Side-chain recognition between a nanobody and a YafQ family toxin

The target is a type II toxin-antitoxin system YafQ family toxin from Aerococcus sanguinicola: MTKLQFTSAFKRDYKRYKKKHYPMAKIDQAIRLIARNEINALFNHYRLHDLKGQWRGYKEIHIDGDTLIIYLDREGNITLTRLGSHDQLF

The starting binder is a nanobody: QVQLQESGGGLVQPGGSLRLSCAASGTVSFKYDVGWYRQAPGKERELVASIYPFGLTLYAESVEGRFTISRDNVKNTLYLQMNSLKPEDTAMYYCRDEDTDSWGQGTQVTVSS

In silico complex, binder last:
Amino acid sequence: MTKLQFTSAFKRDYKRYKKKHYPMAKIDQAIRLIARNEINALFNHYRLHDLKGQWRGYKEIHIDGDTLIIYLDREGNITLTRLGSHDQLF
Amino acid sequence: QVQLQESGGGLVQPGGSLRLSCAASGTVSFKYDVGWYRQAPGKERELVASIYPFGLTLYAESVEGRFTISRDNVKNTLYLQMNSLKPEDTAMYYCRDEDTDSWGQGTQVTVSS
């Protein structure tokens, strides 16, 4: 398992979801898969894909229908960047 | 200036349980990322559990469902509850404060019949 980095924005996003009583276990499980580099599980169950345009170099996963994580993976150096809905992040 | 002292290791049979403690003094606080690492003979030190100030806990796949990281802000102590122990959990266990890059001296866990 690799040590993760977090942007200030991600920390605020995470706290926002916790305050609105989102089932945080869903978010935490997805983050654990990222930290473990479980690419097949992320692809098959979280629709992992690469972002384009202004987010080039970033990856996105879908936790449920309207909850996304955006993160940067630079050769195993992983930075969790944003957590939110598609409309909030794009 | 940060001092970390691990305790609670020992010899236990497979399926047993141990609770590791990491007592912190000096400038260590629960405002920072802290974690438990382990090192088996001939292997690299690996992160097994982390706890973050904003509430996230992370676990290595090999320990998920069996190990629980927690902390007590009043006692300034980090814990690792280890259940359903296996021989492959045999290692020296270290706590680390990521902000000060501080390590304890370690506590040995040996799981053997």
């Amino acid at each position: 398992m690799t040590k993760l980095q977090f942007t200030s924005a991600f920390k605020r996003d995470y706290k926002r979801y916790k305050k609105k009583h989102y089932p945080m276990a869903k978010i935490d499980q997805a983050i654990r898969l990222i930290a473990r580099n479980e690419i097949n599980a992320l692809f098959n169950h979280y629709r992992l894909h690469d972002l384009k345009g202004q987010w080039r170099g970033y990856k996105e996963i879908h936790i449920d229908g309207d909850t996304l994580i955006i993160y940067l993976d630079r050769e195993g150096n992983i930075t969790l960047t944003r957590l939110g809905s598609h409309d909030q992040l794009f | 200036q940060v001092q970390l002292q691990e305790s609670g290791g020992g010899l236990v049979q497979p399926g047993g349980s141990l609770r590791l403690s990491c007592a912190a003094s000096g400038t260590v606080s629960f405002k920072y990322d802290v974690g438990w690492y382990r090192q088996a003979p001939g292997k690299e030190r690996e992160l097994v559990a982390s706890i973050y100030p904003f509430g996230l806990t992370l676990y290595a796949e090999s320990v998920e469902g069996r190990f629980t990281i927690s902390r007590d802000n009043v006692k300034n102590t980090l814990y690792l509850q280890m259940n359903s122990l296996k021989p492959e959990d045999t290692a020296m266990y270290y706590c680390r404060d990521e902000d000060t890059d501080s390590w304890g001296q370690g506590t040995q866990v040996t799981v053997s019949s």

The site joins the target's N-terminal loop, including M1, K3, L4 and F6, to helical surfaces bearing Y14, I31, R32 and R36. It offers nonpolar patches among positive charges, and the binder meets it mainly through CDR2. Numbering is sequential along each chain and follows no antibody scheme.

All structures and binding effects here come from computation, not measurement. Each trial mutates the reference, the best binder so far, which is replaced only when a variant improves on it.

1. Four mutations come together: D to V at position 33, Y to F at 52, F to L at 54 and L to V at 58. The original residues form a salt bridge with target K3 and pack against target F6, Y14 and I31, among others. This form of the binder is predicted to grip the target far less tightly. No reliable pose emerges. Losing a charge and shrinking nonpolar side chains could both matter, but their effects cannot be separated.

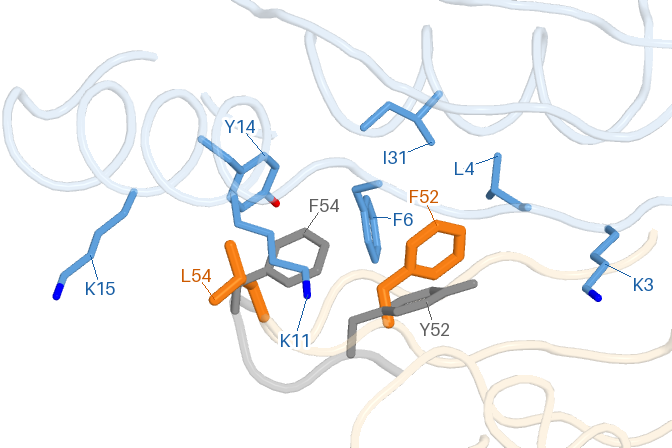
F to L at position 54 and Y to F at 52 near target K3, F6 and Y14, with old side chains gray, new ones orange and target residues blue. Throughout, dashed lines are the polar contacts of just the one model drawn; the discussion ignores those that don't recur across predictions.

2. The CDR2 mutations are G to D at position 55, L to A at 56, T to V at 57 and L to V at 58. G55 grazes target Y14 and K18, T57 hydrogen-bonds to target R32, and both leucines lie against target I31. With these changes, the binder appears in the model to bind much less tightly. Its placement is uncertain, though the shorter side chains at 56 and 58 may leave the nonpolar surface poorly covered.

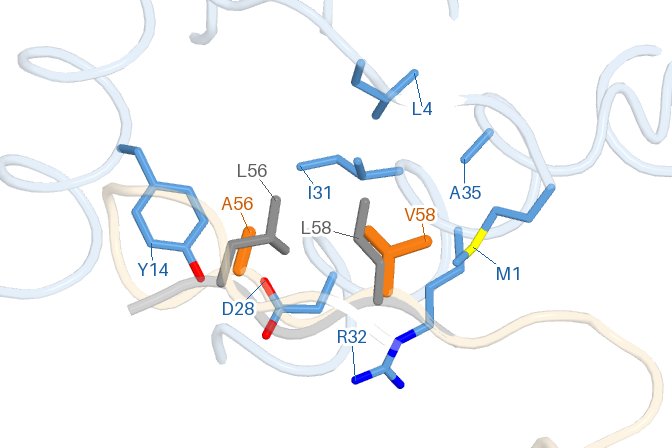
L to V at position 58 and L to A at 56, laid onto the reference pose near target L4, Y14, I31 and R32.

3. This trial combines Y to F at position 52, L to W at 56, L to F at 58 and E to Q at 98. Y52 and E98 rest against target K3, while the leucines cover target L4, F6 and I31. In predicted binding, the set is a step backward from the reference. No dependable pose is found, so crowding by the larger rings is only one possible cause.

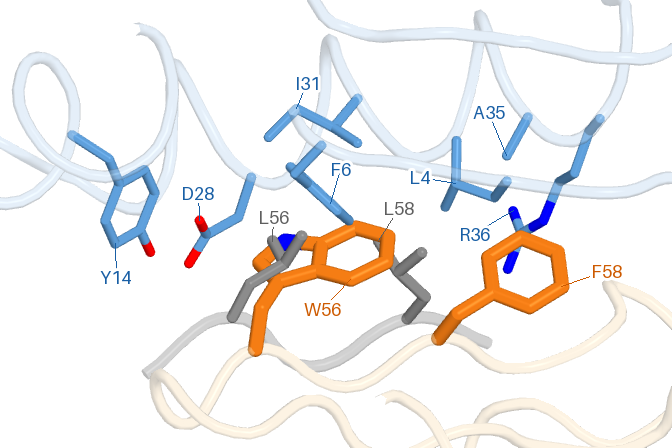
L to W at position 56 and L to F at 58 near target L4, F6, Y14 and I31.

4. The mutation is L to Y at position 56, where the leucine touches target F6, Y14, D28 and I31. Swapped into the reference, it impairs predicted binding. The complex has no well-defined pose. Because the mutation stands alone, it suggests that this niche suits leucine better than a long, flat ring with a polar tip.

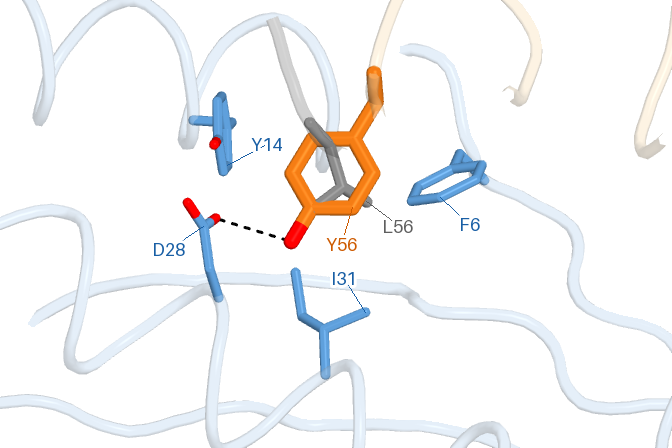
L to Y at position 56 among target F6, Y14, D28 and I31.

5. The mutations are F to L at position 54, L to I at 56, L to V at 58 and Y to F at 59. The first three original residues span the target from F6 and Y14 to I31, and Y59 meets target R32 and R36. Against the reference, the set is predicted to leave a far poorer binder. The model cannot place it with confidence. Each exchange is conservative, so shape may matter here beyond nonpolar character alone.

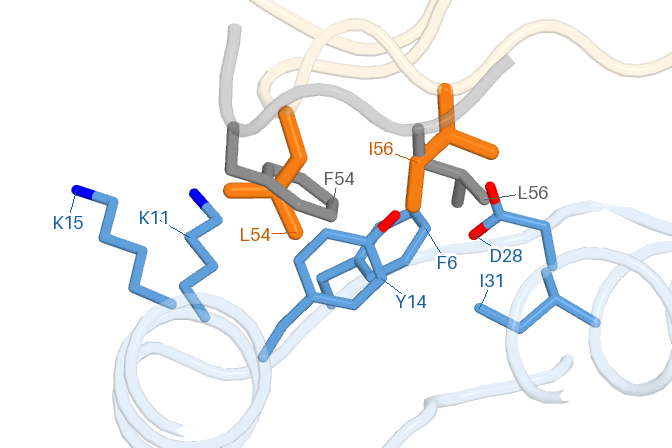
F to L at position 54 and L to I at 56 near target F6, Y14 and I31.

6. The mutation is Y to N at position 32, a CDR1 residue with no lasting target contact. This form of the binder is predicted to grip the target more tightly, and it becomes the reference. N32 makes no lasting contact either, so the contacts do not explain the gain.

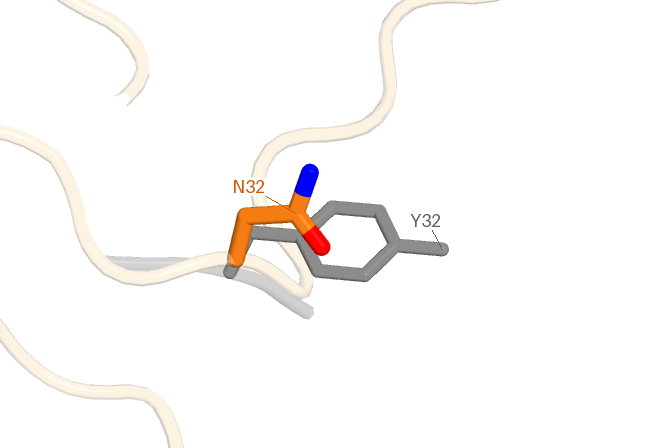
Y to N at position 32, with no target residue close enough to be drawn.

7. This trial joins Y to Q at position 52, L to Y at 56, T to D at 57 and Y to R at 59. Y52 and L56 touch target F6, while T57 and Y59 engage target R32. With these mutations, the binder appears in the model to bind far less tightly. No trustworthy pose results. The tyrosine at 56 is already unfavorable alone, and the shares of the others are unknown.

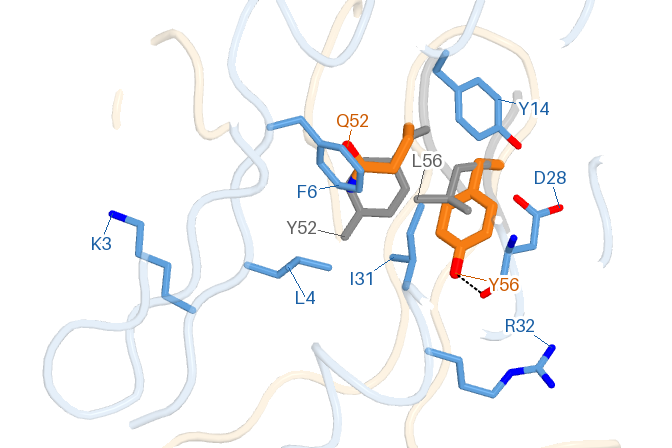
L to Y at position 56 and Y to Q at 52 near target K3, F6, Y14 and I31.

8. The mutations are P to A at position 53, F to M at 54, D to E at 99 and D to G at 101. Of the original residues, only F54 steadily touches the target, at F6, K11, Y14 and K15. In predicted binding, the set is an improvement, and all four are carried forward. M54 packs against target F6, F10 and Y14 and makes a backbone hydrogen bond to target K18, while the other three remain out of steady contact. Binder Y52 gains packing on target L4 and a hydrogen bond to its backbone, although L56 leaves target Y14 and T57 loses its backbone bond to target R32. Flexible methionine may let the loop settle differently, but no single mutation can take the credit.

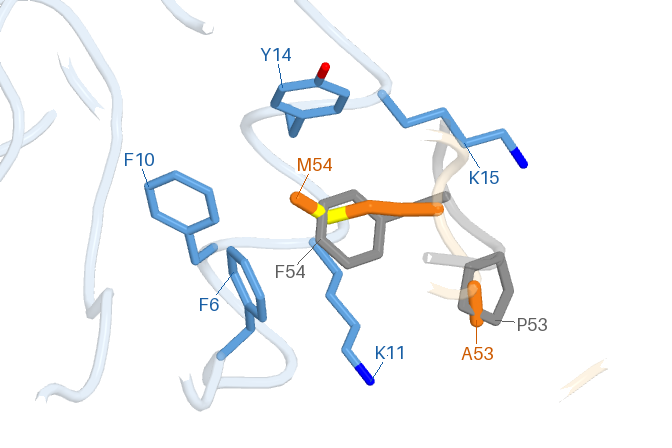
F to M at position 54 and P to A at 53 near target F6, F10 and Y14.

9. The mutation is Y to M at position 52, where the tyrosine packs on target L4 and F6 and hydrogen-bonds to the L4 backbone. Swapped into the reference, it severely impairs predicted binding. The pose becomes uncertain. Methionine has neither ring nor hydroxyl, and probably cannot supply the same pairing of packing and polar contact.

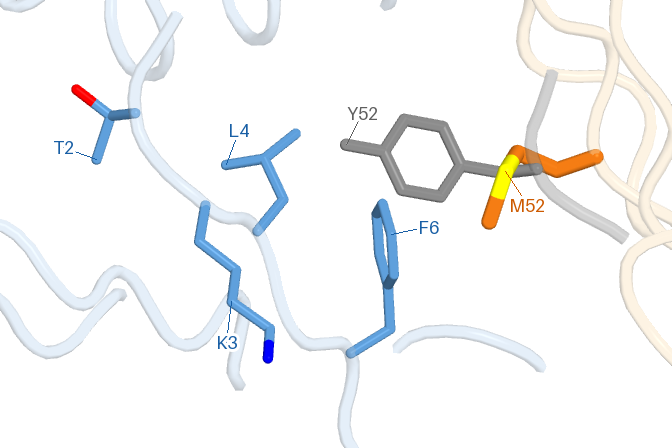
Y to M at position 52 near target K3, L4 and F6.

10. The mutation is D to N at position 33, whose aspartate forms a salt bridge with target K3. Against the reference, it is predicted to leave a poorer binder. N33 has no steady contact. Target K3 now pairs with binder E98 but also lies near the positive binder R96. Since asparagine nearly matches aspartate in size, the missing charge is the likely cause.

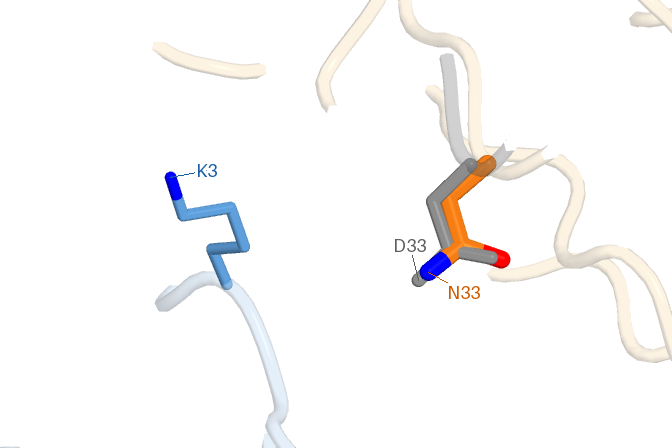
D to N at position 33 near target K3.

11. The mutation is M to E at position 54, where methionine lies against target F6, F10 and Y14. This form of the binder is predicted to grip less tightly. E54 keeps target Y14 and the backbone bond to target K18 but loses both phenylalanines. A carboxylate seems ill suited to this aromatic patch, despite the lysines nearby.

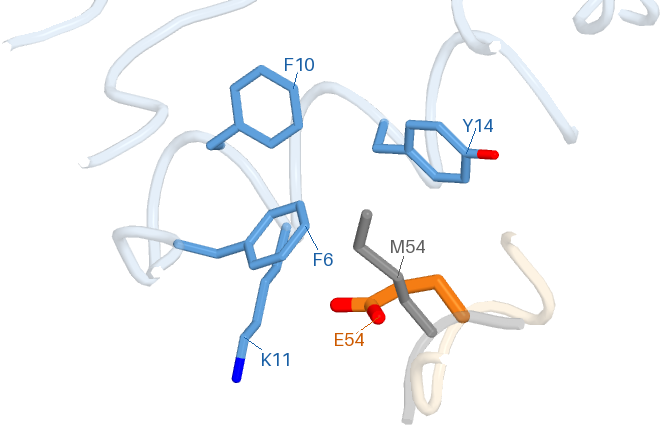
M to E at position 54 near target F6, F10, K11 and Y14.

12. The mutation is S to K at position 50, whose serine only brushes target M1. With it, the binder appears in the model to bind much less tightly. K50 finds no steady partner. Binder Y52 loses both contacts with target L4, and L47 leaves target K3, while T57 regains hydrogen bonds to target R32. The long, positive side chain probably disturbs the seating of the target's N-terminal loop.

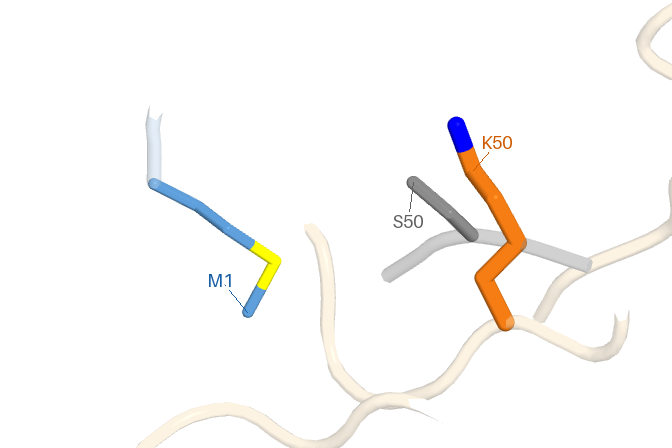
S to K at position 50 near target M1.

13. The mutation is D to Y at position 33, the salt-bridge partner of target K3. In predicted binding, it is a large step backward. Y33 packs against K3, which pairs with binder E98, but binder L47 loses target K3 and Y52 loses its packing on target L4. Renewed bonds from binder T57 to target R32 do not compensate. A ring apparently cannot substitute for the charge here.

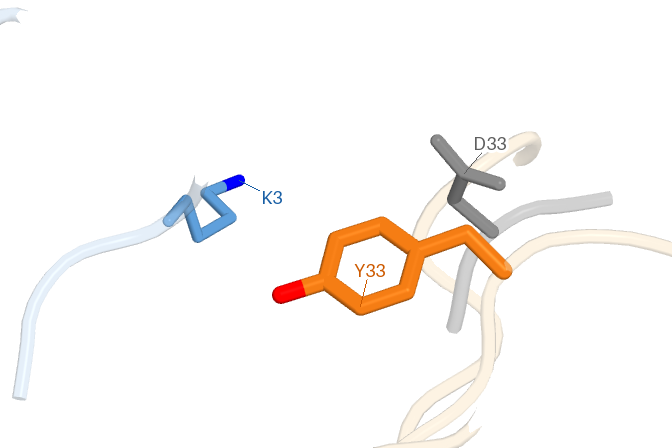
D to Y at position 33 near target K3.

14. The mutation is T to I at position 57, which has no steady target contact in the present reference. Swapped in, it boosts predicted binding and is carried forward. I57 also lacks steady contact, but binder Y52 now packs against target K3. The benefit may be indirect, perhaps through the shape of CDR2.

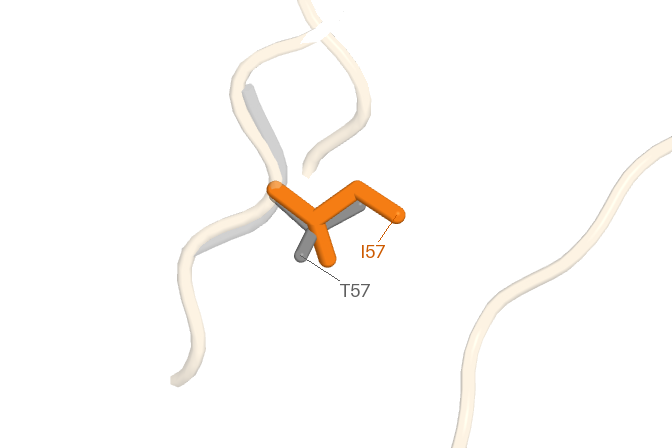
T to I at position 57, with no target residue close enough to be drawn.

15. The mutation is E to T at position 98, a CDR3 residue lying against target K3. Against the reference, it is predicted to leave a much poorer binder. T98 scarcely reaches K3, and binder Y52 loses that contact too. Glutamate's length and negative charge probably help hold the lysine in place.

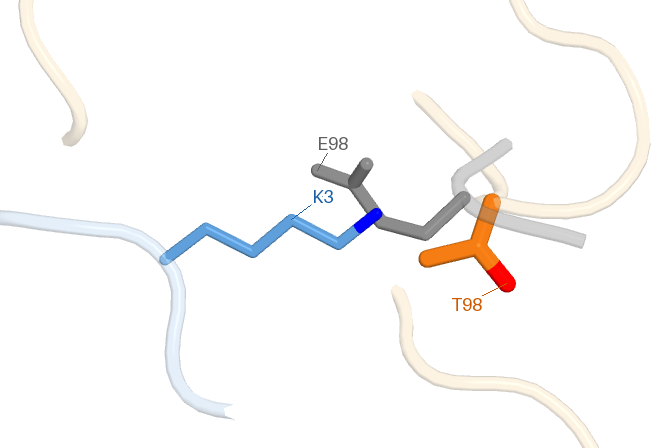
E to T at position 98 near target K3.

16. The mutation is Y to W at position 52, where tyrosine touches target K3, L4 and F6 and bonds to the L4 backbone. This form of the binder is predicted to grip far less tightly. W52 retains packing on L4 and F6 but loses K3 and the hydrogen bond. Binder D33 switches from target K3 to K11, and L58 leaves target M1. The larger ring seems to shift the interface, so aromatic character alone is unlikely to suffice.

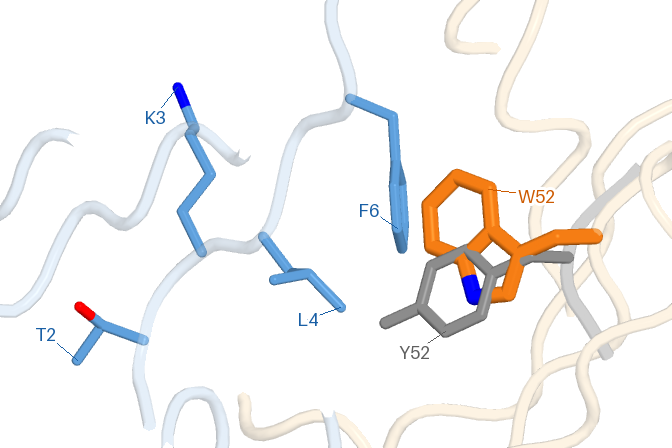
Y to W at position 52 near target K3, L4 and F6.

17. The mutation is Y to R at position 59, which makes a backbone hydrogen bond to target R36. With it, the binder appears in the model to bind less tightly. That bond survives and binder L58 gains target L4, but the salt bridges from binder D33 to target K3 and from binder E64 to target R32 disappear. An added positive charge may sit poorly beside the target's arginines.

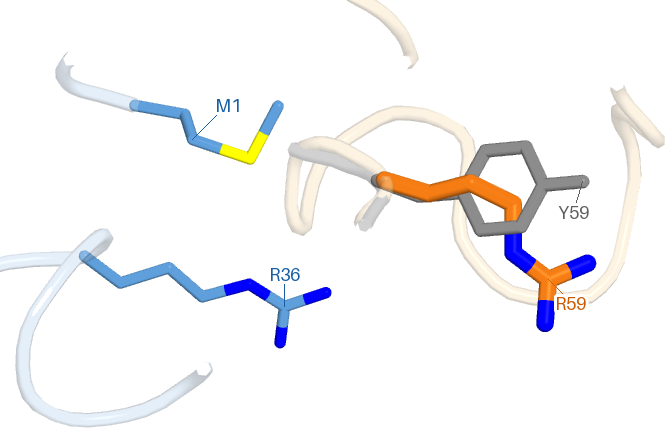
Y to R at position 59 near target M1 and R36.

18. The mutation is D to T at position 33, where aspartate both packs against target K3 and pairs with its charge. In predicted binding, it is a large step backward. T33 has no steady contact, and binder Y52 loses K3. As with asparagine and tyrosine, binder E98 takes over the salt bridge, which apparently cannot make up for the aspartate.

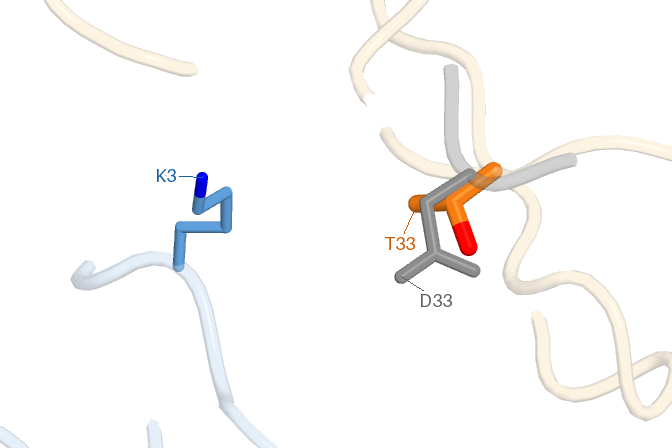
D to T at position 33 near target K3.

The best design overall is the one from trial 14: QVQLQESGGGLVQPGGSLRLSCAASGTVSFKNDVGWYRQAPGKERELVASIYAMGLILYAESVEGRFTISRDNVKNTLYLQMNSLKPEDTAMYYCRDEETGSWGQGTQVTVSS

It carries N32, A53, M54, I57, E99 and G101. Its modelled interface is confident, and it is predicted to bind far better than the start.

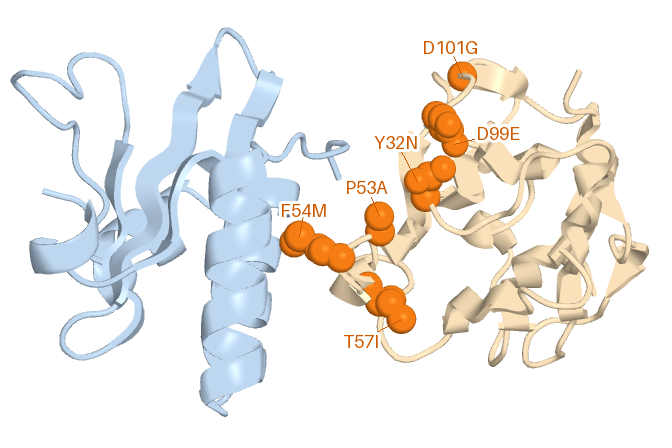
The whole final complex, with the target pale blue, the binder pale orange and side chains that differ from the start as orange spheres.

The predictions favor a binder that surrounds target K3 with aspartate at 33, glutamate at 98 and packing from L47 and Y52. Tyrosine suits position 52, where it also covers target L4 and F6 and bonds to the L4 backbone. Position 54 favors an uncharged side chain such as methionine against target F6 and Y14, and 56 favors leucine against target F6 and I31. Binder L58 covers target M1 and R32, and E64 pairs with target R32 and R36, though neither is tested alone. Asparagine at 32 and isoleucine at 57 are favored without steady contacts of their own.

The predictions argue against removing the acids at 33 and 98, placing methionine or tryptophan at 52, glutamate at 54 or tyrosine at 56, and adding positive side chains at 50 or 59.